Mutating a minibinder against the cyanobacterial XisI protein

A loop phenylalanine stood at the centre of the binding site on the target, the XisI protein from Cyanobacteriota. The starting design was a minibinder of 71 residues. All structures and binding effects described here were computed, and confirming them would take experiments.

Target sequence: MDNLDNIRKIIIESLTYYANLRYATGEVNRVLIIDQDSDNYLILLEGWENRERVHGCLVHLQIIDNKIWIQRDGIEEGITTDLLAAGIPKNQILLAFNPEHIRPYTEFAVQ

Starting binder sequence: GKGILYMLQATRKSDFKVLQYGLIIDDDGEEVPVDFDNDDMTLDSYLKVKKEYKKDKDYDVMIKKQKVKLD

A model of the two together, with the target as the first chain:
Amino acid sequence: MDNLDNIRKIIIESLTYYANLRYATGEVNRVLIIDQDSDNYLILLEGWENRERVHGCLVHLQIIDNKIWIQRDGIEEGITTDLLAAGIPKNQILLAFNPEHIRPYTEFAVQ
Amino acid sequence: GKGILYMLQATRKSDFKVLQYGLIIDDDGEEVPVDFDNDDMTLDSYLKVKKEYKKDKDYDVMIKKQKVKLD
Repeated sequence: MDNLDNIRKIIIESLTYYANLRYATGEVNRVLIIDQDSDNYLILLEGWENRERVHGCLVHLQIIDNKIWIQRDGIEEGITTDLLAAGIPKNQILLAFNPEHIRPYTEFAVQ
Repeated sequence: GKGILYMLQATRKSDFKVLQYGLIIDDDGEEVPVDFDNDDMTLDSYLKVKKEYKKDKDYDVMIKKQKVKLD
């Protein structure tokens, strides 16, 4: 099995888990978006909470140059926990939401 | 050494301008500033900024705590 195919499987399984988590109030949906053609993987939140519009990106992962670029990580404990537990090494994960000068501190990929 | 990076990113919904606030607390409890959109940030000032942005409807806010290694 190609390493990229394994990475895609891990991403899809991890995001599917979070997309299926039931929240306490039922008018906000988690919409799983999987686009393997561009290697973009997202969870969107959409709905209403106490008459306020909820719409936004919870998680956005990309595969770029055989690395997982984390563009947004709204998971409290971090989507990196799930990726590391699935066996993806730190040097294949880039925290793209961090500015370039911060990335070396985290021990994830810098480029 | 080791530390925790506290970081908040506030993206303004109208034009997607991103502001970044944060600091590092090392394992001795010392506040270590980082080069973000804030001047010398303390934990107290970070918590005030976090509270203000979390309730601001004009911003999309992402909050992270990240383990870091300091040389």

That phenylalanine, target Phe97, was surrounded by the binder's Met7 and Gln9 from strand 1 and Met62 and Lys64 from strand 3. Binder strand 3 ran across the site, from target Arg72 and Asp73 at one end to target Tyr105 at the other. Each candidate was made from the best design so far, called the baseline, and compared with it.

K64F, in strand 3, ranked far worse than the starting design. The binder's lysine had formed a salt bridge with target Asp73, hydrogen-bonded to the target backbone at Asp73 and Ile75, and lain against Phe97. A phenyl ring can supply neither the charge nor the hydrogen bonds, which probably explained the loss, although the candidate could not be placed reliably on the target. Lys64 stayed.

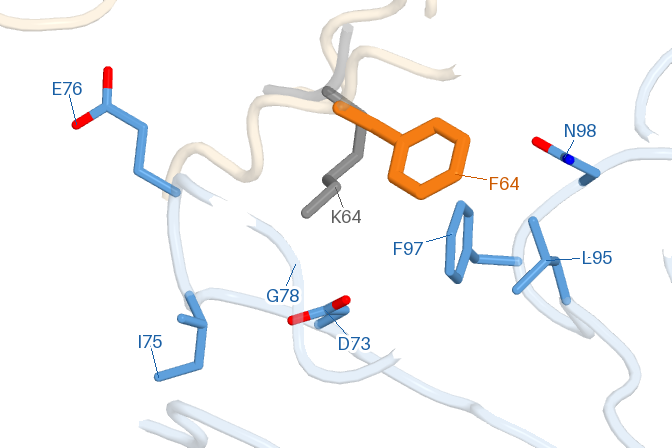
K64F, with the old side chain in gray, the new one in orange, and target residues including Asp73, Ile75 and Phe97 in blue. In every panel, a dashed line is a polar contact in that particular model; some don't hold up in repeat predictions, and the text doesn't count them.

With D35S, D60L and K69T together, predicted affinity fell. In strand 3, binder Leu60 still touched target Arg72 but lacked the aspartate's salt bridge. Binder Thr69 kept the backbone hydrogen bond to target Tyr105 and hydrogen-bonded to Glu107, while Ser35 in the binder's loop kept its backbone bond to target His101. The lost charge pair seemed the likeliest cost, though it was not isolated. None of the mutations was kept.

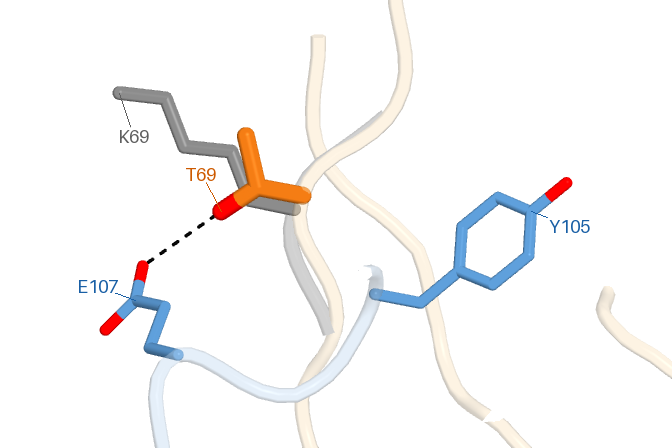
K69T beside target Tyr105 and Glu107.

The candidate carrying Q20P, D35E and K64Q was expected to be a weaker binder. Proline at binder position 20, in strand 2, gave up the contact with target Pro99, and proline generally fits strands poorly. Binder Gln64 lost the salt bridge to target Asp73, whereas binder Glu35 preserved the backbone bond to target His101. Either loss could have mattered, and the set was dropped.

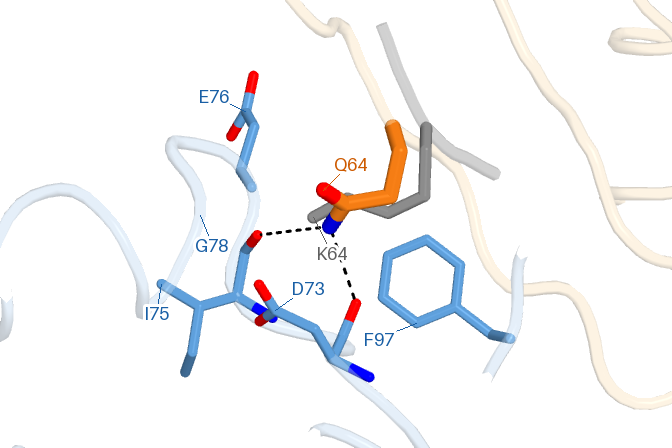
K64Q among target Asp73, Ile75, Glu76, Gly78 and Phe97.

K64Q alone was predicted to be damaging. Glutamine reproduced the lysine's hydrogen bonds to the target backbone at Asp73 and Ile75 and still rested on Phe97, but it could not form the salt bridge with Asp73. This suggested that the positive charge itself mattered. The smaller penalty than for K64F hinted that the hydrogen bonds, or a slender shape, counted too. Lysine was retained.

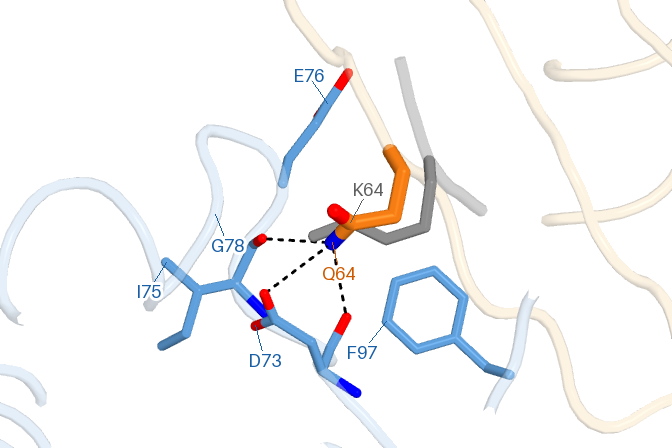
K64Q as a single mutation, with target Asp73, Ile75 and Phe97 nearby.

E30K left predicted affinity about the same. Neither glutamate nor lysine at this binder loop position made lasting contact with the target, so even a charge reversal apparently had little to act on. The baseline was unchanged.

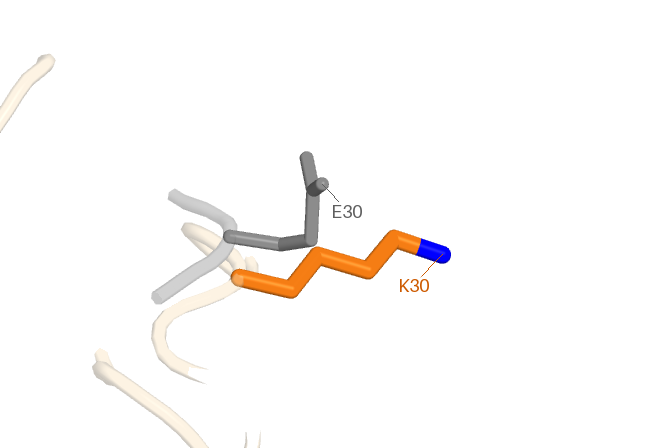
E30K, with no target residue near enough to be drawn.

V61R, in strand 3, was predicted to be tolerated, without a gain. Binder position 61 hydrogen-bonded to target Arg72 through its backbone, and arginine did so just as valine had. A contact made by the main chain can survive a very different side chain. Valine remained.

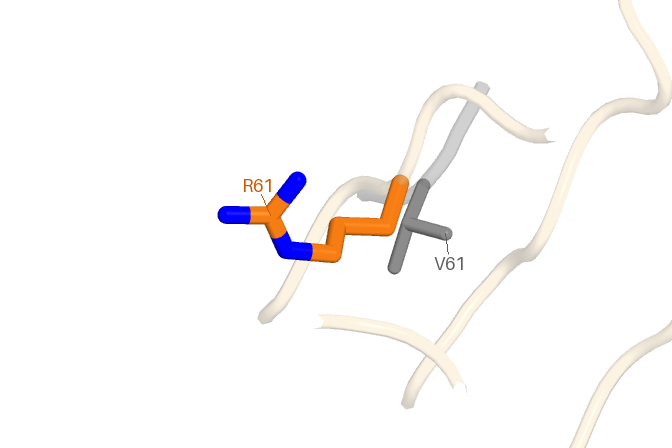
V61R, with no target residue close enough to appear.

Combining Q9F, D60Q and V61E made predicted affinity fall sharply, and no dependable bound arrangement emerged. Binder Gln9 had hydrogen-bonded to the backbone of target Phe97, which a phenylalanine side chain cannot do. D60Q removed the charge that paired with target Arg72, and a new glutamate next door evidently did not rescue the candidate. The blame could not be divided, and all three were discarded.

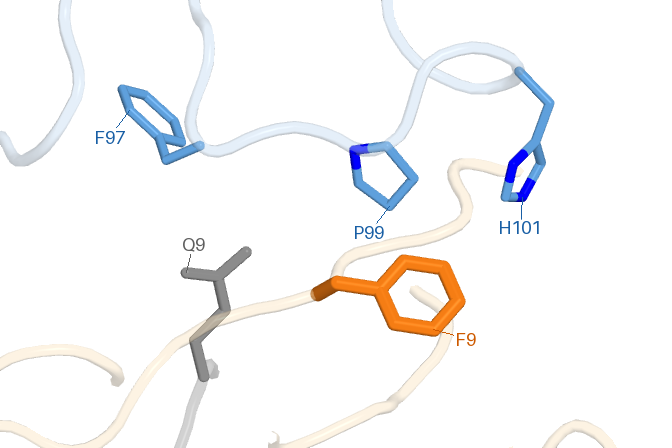
Q9F, laid onto the baseline's pose, with target Phe97, Pro99 and His101.

F36Y ranked about level with the baseline. In this binder loop, tyrosine covered target Pro99 and Ile102 as phenylalanine had, so the shared ring seemed to be the useful part. Binder Gln9 lost its hydrogen bond to the backbone of target Phe97, with no evident net cost. Phenylalanine was kept.

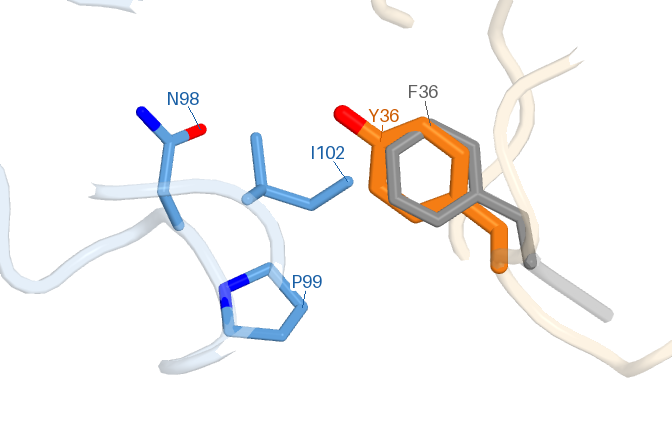
F36Y next to target Asn98, Pro99 and Ile102.

M7V, F36Q and D60W together were expected to give a much weaker binder. The complex could not be modelled with confidence, so only the old contacts offered clues. Valine shortened the side chain that had reached target Phe97, glutamine replaced the ring over target Pro99 and Ile102, and tryptophan put neutral bulk where an acid had paired with target Arg72. Any of these might have hurt, and none was carried forward.

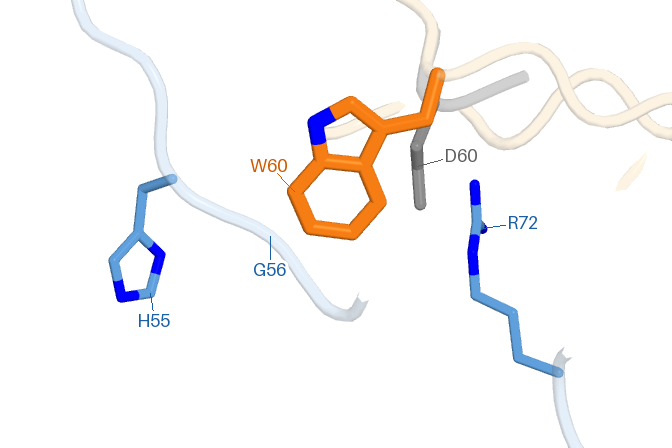
D60W, laid onto the baseline's pose, with target His55, Gly56 and Arg72.

The candidate with Q9V, K67Q and V68L ranked worse. Binder Val9 lost both the hydrogen bond and the packing that glutamine had made with target Phe97. In binder strand 3, position 67 only grazed the target before and after, while Leu68 reached target Thr106 as well as Tyr105. Elsewhere, binder Gln20, Asp35 and Phe36 lost their contacts with target Pro99, His101 and Ile102, respectively. This suggested a wider shift that the new contacts did not repay, and the baseline stood.

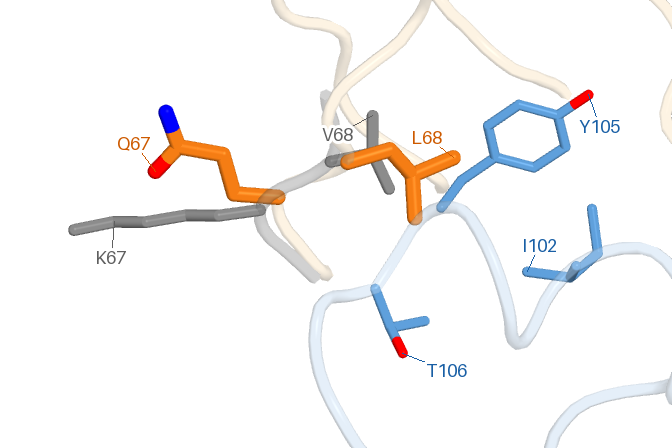
V68L and K67Q near target Ile102, Tyr105 and Thr106.

Q20N raised predicted affinity and became the baseline. Glutamine in binder strand 2 had rested against target Pro99, whereas asparagine, one methylene shorter, only brushed it. The contacts did not explain the gain, though a compact polar side chain may have fitted more easily there.

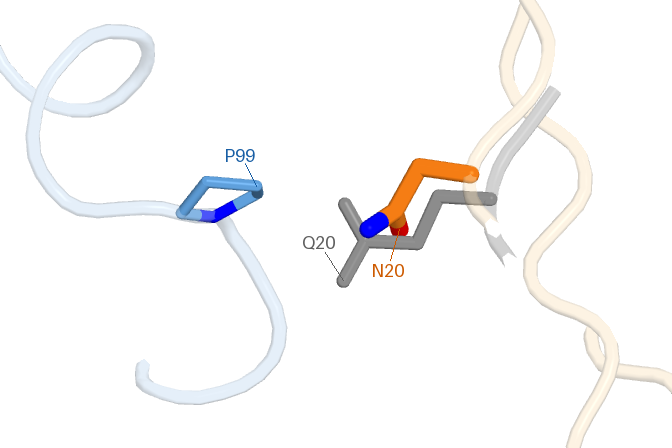
Q20N beside target Pro99.

N20F was predicted to be damaging. The ring made fuller contact with target Pro99, but binder Phe36 lost its own contact with that proline. A large side chain at position 20 may therefore have competed with another binder residue for the same small surface. Asn20 stayed.

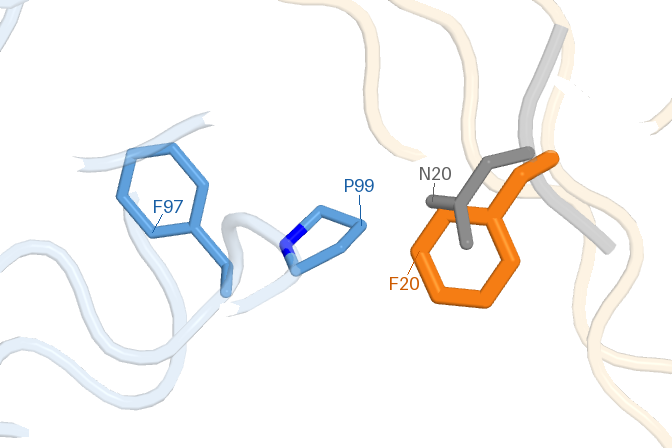
N20F with target Phe97 and Pro99.

M7F, in strand 1, was predicted to be advantageous. Methionine had touched target Phe97, and phenylalanine spanned both Phe97 and Pro99. Aromatic rings pack well against other aromatics and against proline, a plausible source of the gain. Around it, binder Val34 moved from target Ile102 to Tyr105, binder Phe36 left target Pro99, and binder Lys69 lost a salt bridge to target Glu107. Phe7 joined Asn20 in the baseline.

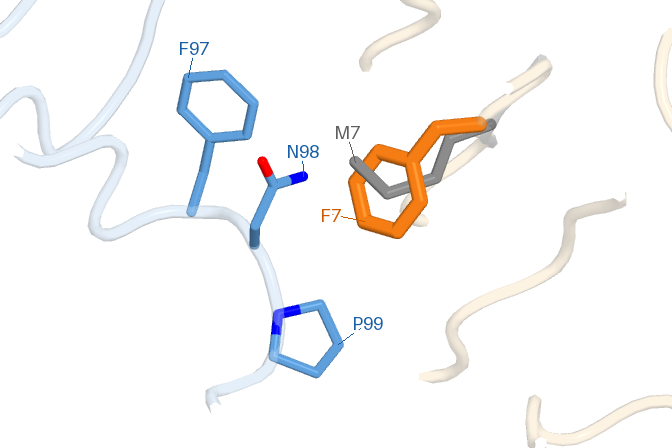
M7F with target Phe97, Asn98 and Pro99.

With E31P, D35F and T42S, all in loop positions, the design was expected to be a stronger binder. Binder positions 31 and 42 had no persistent target contact before or after, and binder Phe35 made the same backbone hydrogen bond to target His101 as aspartate had. Proline may have stiffened the loop, but the contacts gave no explanation and no single mutation could be credited. All three entered the baseline.

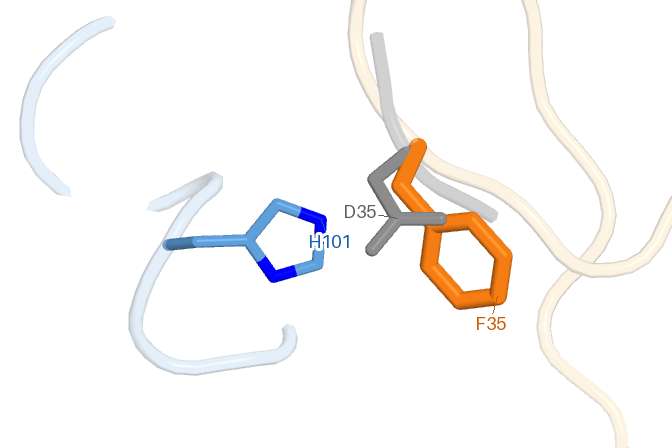
D35F beside target His101.

Predicted affinity fell with M62Y. Like methionine, tyrosine in binder strand 3 lay against target Arg72, Asp73 and Phe97, and it added a hydrogen bond to the Asp73 backbone. The contacts alone thus did not account for the result. Flexible methionine perhaps fitted this space more comfortably than a rigid ring, and it was retained.

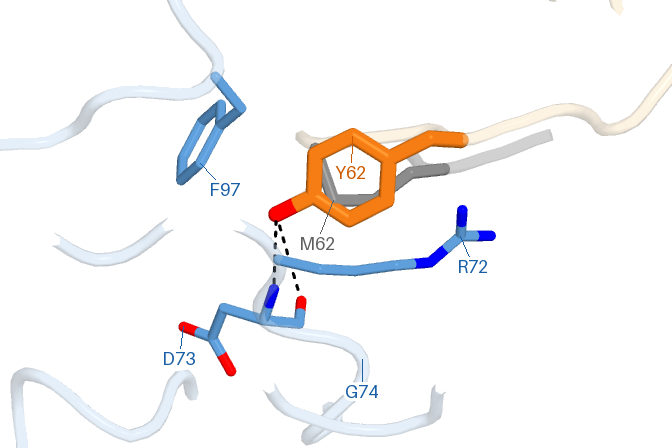
M62Y among target Arg72, Asp73, Gly74 and Phe97.

I24L, in strand 2, ranked worse and was set aside. Both isomers touched target Tyr105, leaving no lost contact to blame. Isoleucine branches at its beta carbon and generally favors strands more than leucine does, so the cost may have lain in the binder's own structure.

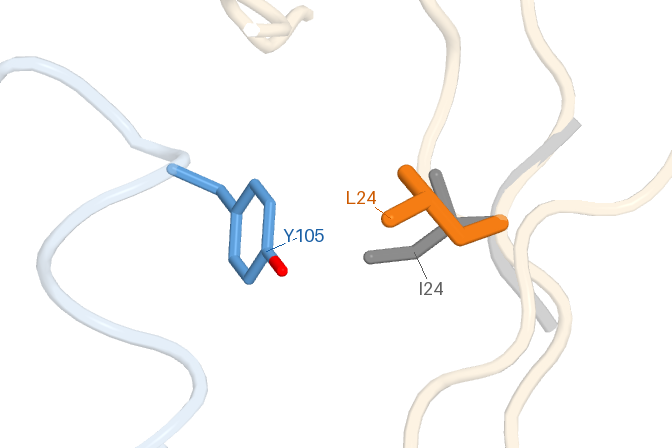
I24L beside target Tyr105.

V68M was expected to weaken binding. The longer side chain in binder strand 3 kept the contact with target Tyr105 and extended to Thr106, but binder Ile24 lost its contact with Tyr105. Leucine had reached Thr106 too, in an earlier combination that also ranked worse. Compact valine, which stayed, seemed to leave more room for other binder residues around the tyrosine.

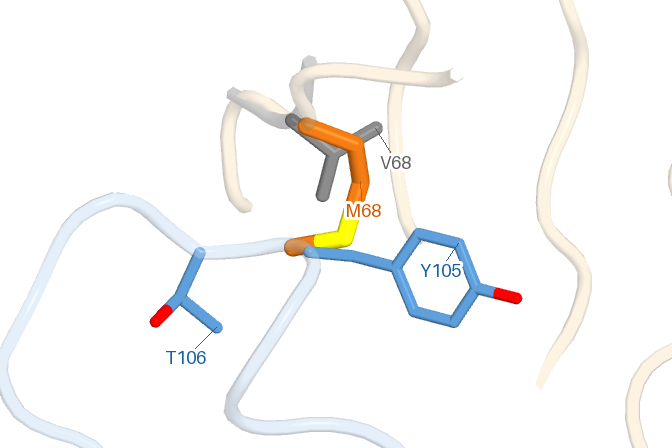
V68M with target Tyr105 and Thr106.

Together, Q9V, K57E and D60Q were predicted to be severely damaging. Binder Val9 lost the hydrogen bond to the backbone of target Phe97 and scarcely reached that residue. In a binder loop, Lys57 had formed a salt bridge with target Glu52, and its replacement set two negative charges close together. Binder Gln60 still touched target Arg72, but without the salt bridge. Each change was a plausible cost, their shares were unknown, and none was kept.

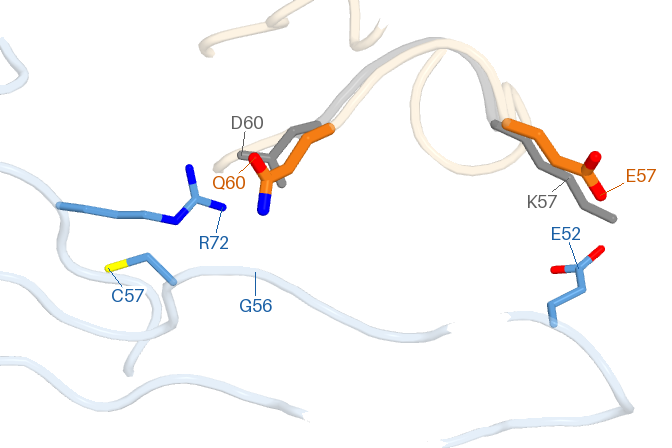
D60Q and K57E with target Glu52, Gly56, Cys57 and Arg72.

V34L lowered predicted affinity and was not adopted. Valine in this binder loop had touched target Tyr105, and leucine reached Ile102 as well, but binder Ile24 again lost its contact with the tyrosine. As with V68M, enlarging one side chain appeared to displace another.

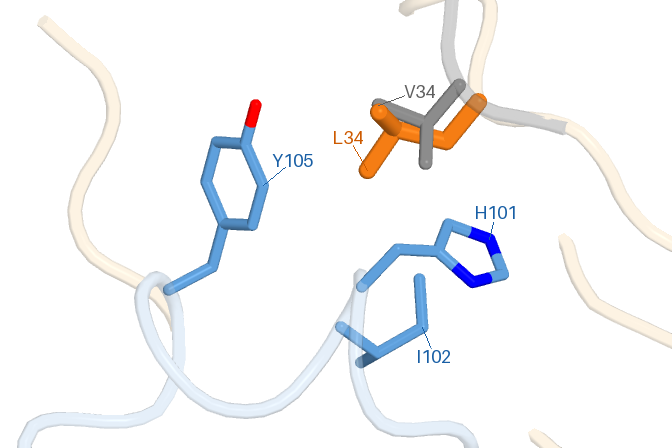
V34L near target His101, Ile102 and Tyr105.

The best design overall carried M7F, Q20N, E31P, D35F and T42S. It ranked far better than the starting design, and its interface was predicted with confidence.

Final binder sequence: GKGILYFLQATRKSDFKVLNYGLIIDDDGEPVPVFFDNDDMSLDSYLKVKKEYKKDKDYDVMIKKQKVKLD

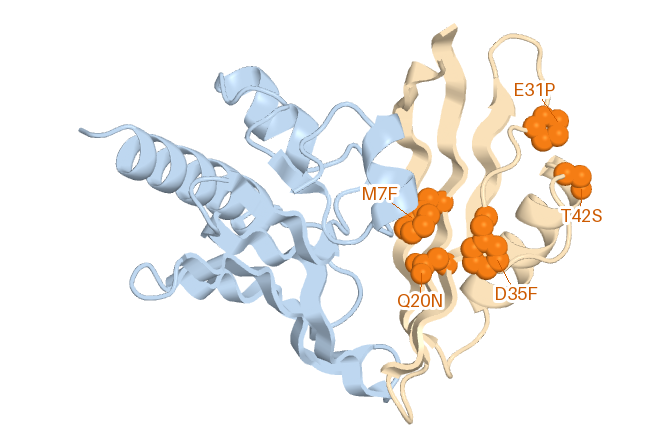
The whole final complex, with the target in pale blue, the binder in pale orange, and side chains that differ from the start as orange spheres.

The predictions favored a binder that answered the target's charges. The clearest case was lysine at binder position 64, which paired with target Asp73 and hydrogen-bonded to the nearby backbone. Binder Asp60 opposite target Arg72 and binder Lys57 opposite target Glu52 fitted the same pattern, although they were changed only in combinations. Around target Phe97 and Pro99, the preferred binder residues were an aromatic Phe7, a flexible Met62 and a small polar Asn20, probably helped by the long amide side chain of Gln9. Either phenylalanine or tyrosine served at binder position 36, against target Ile102.

Around target Tyr105, the predictions favored the beta-branched binder residues Ile24, Val34 and Val68, which shared the tyrosine with binder Leu70. Binder positions 35, 61 and 69 hydrogen-bonded through their backbones, and the loop residues Pro31, Phe35 and Ser42 were supported only as a group. The changes to avoid were removing or reversing the paired charges and adding bulk at binder positions 20, 34, 62 or 68, where larger side chains gained contacts of their own but lowered predicted affinity.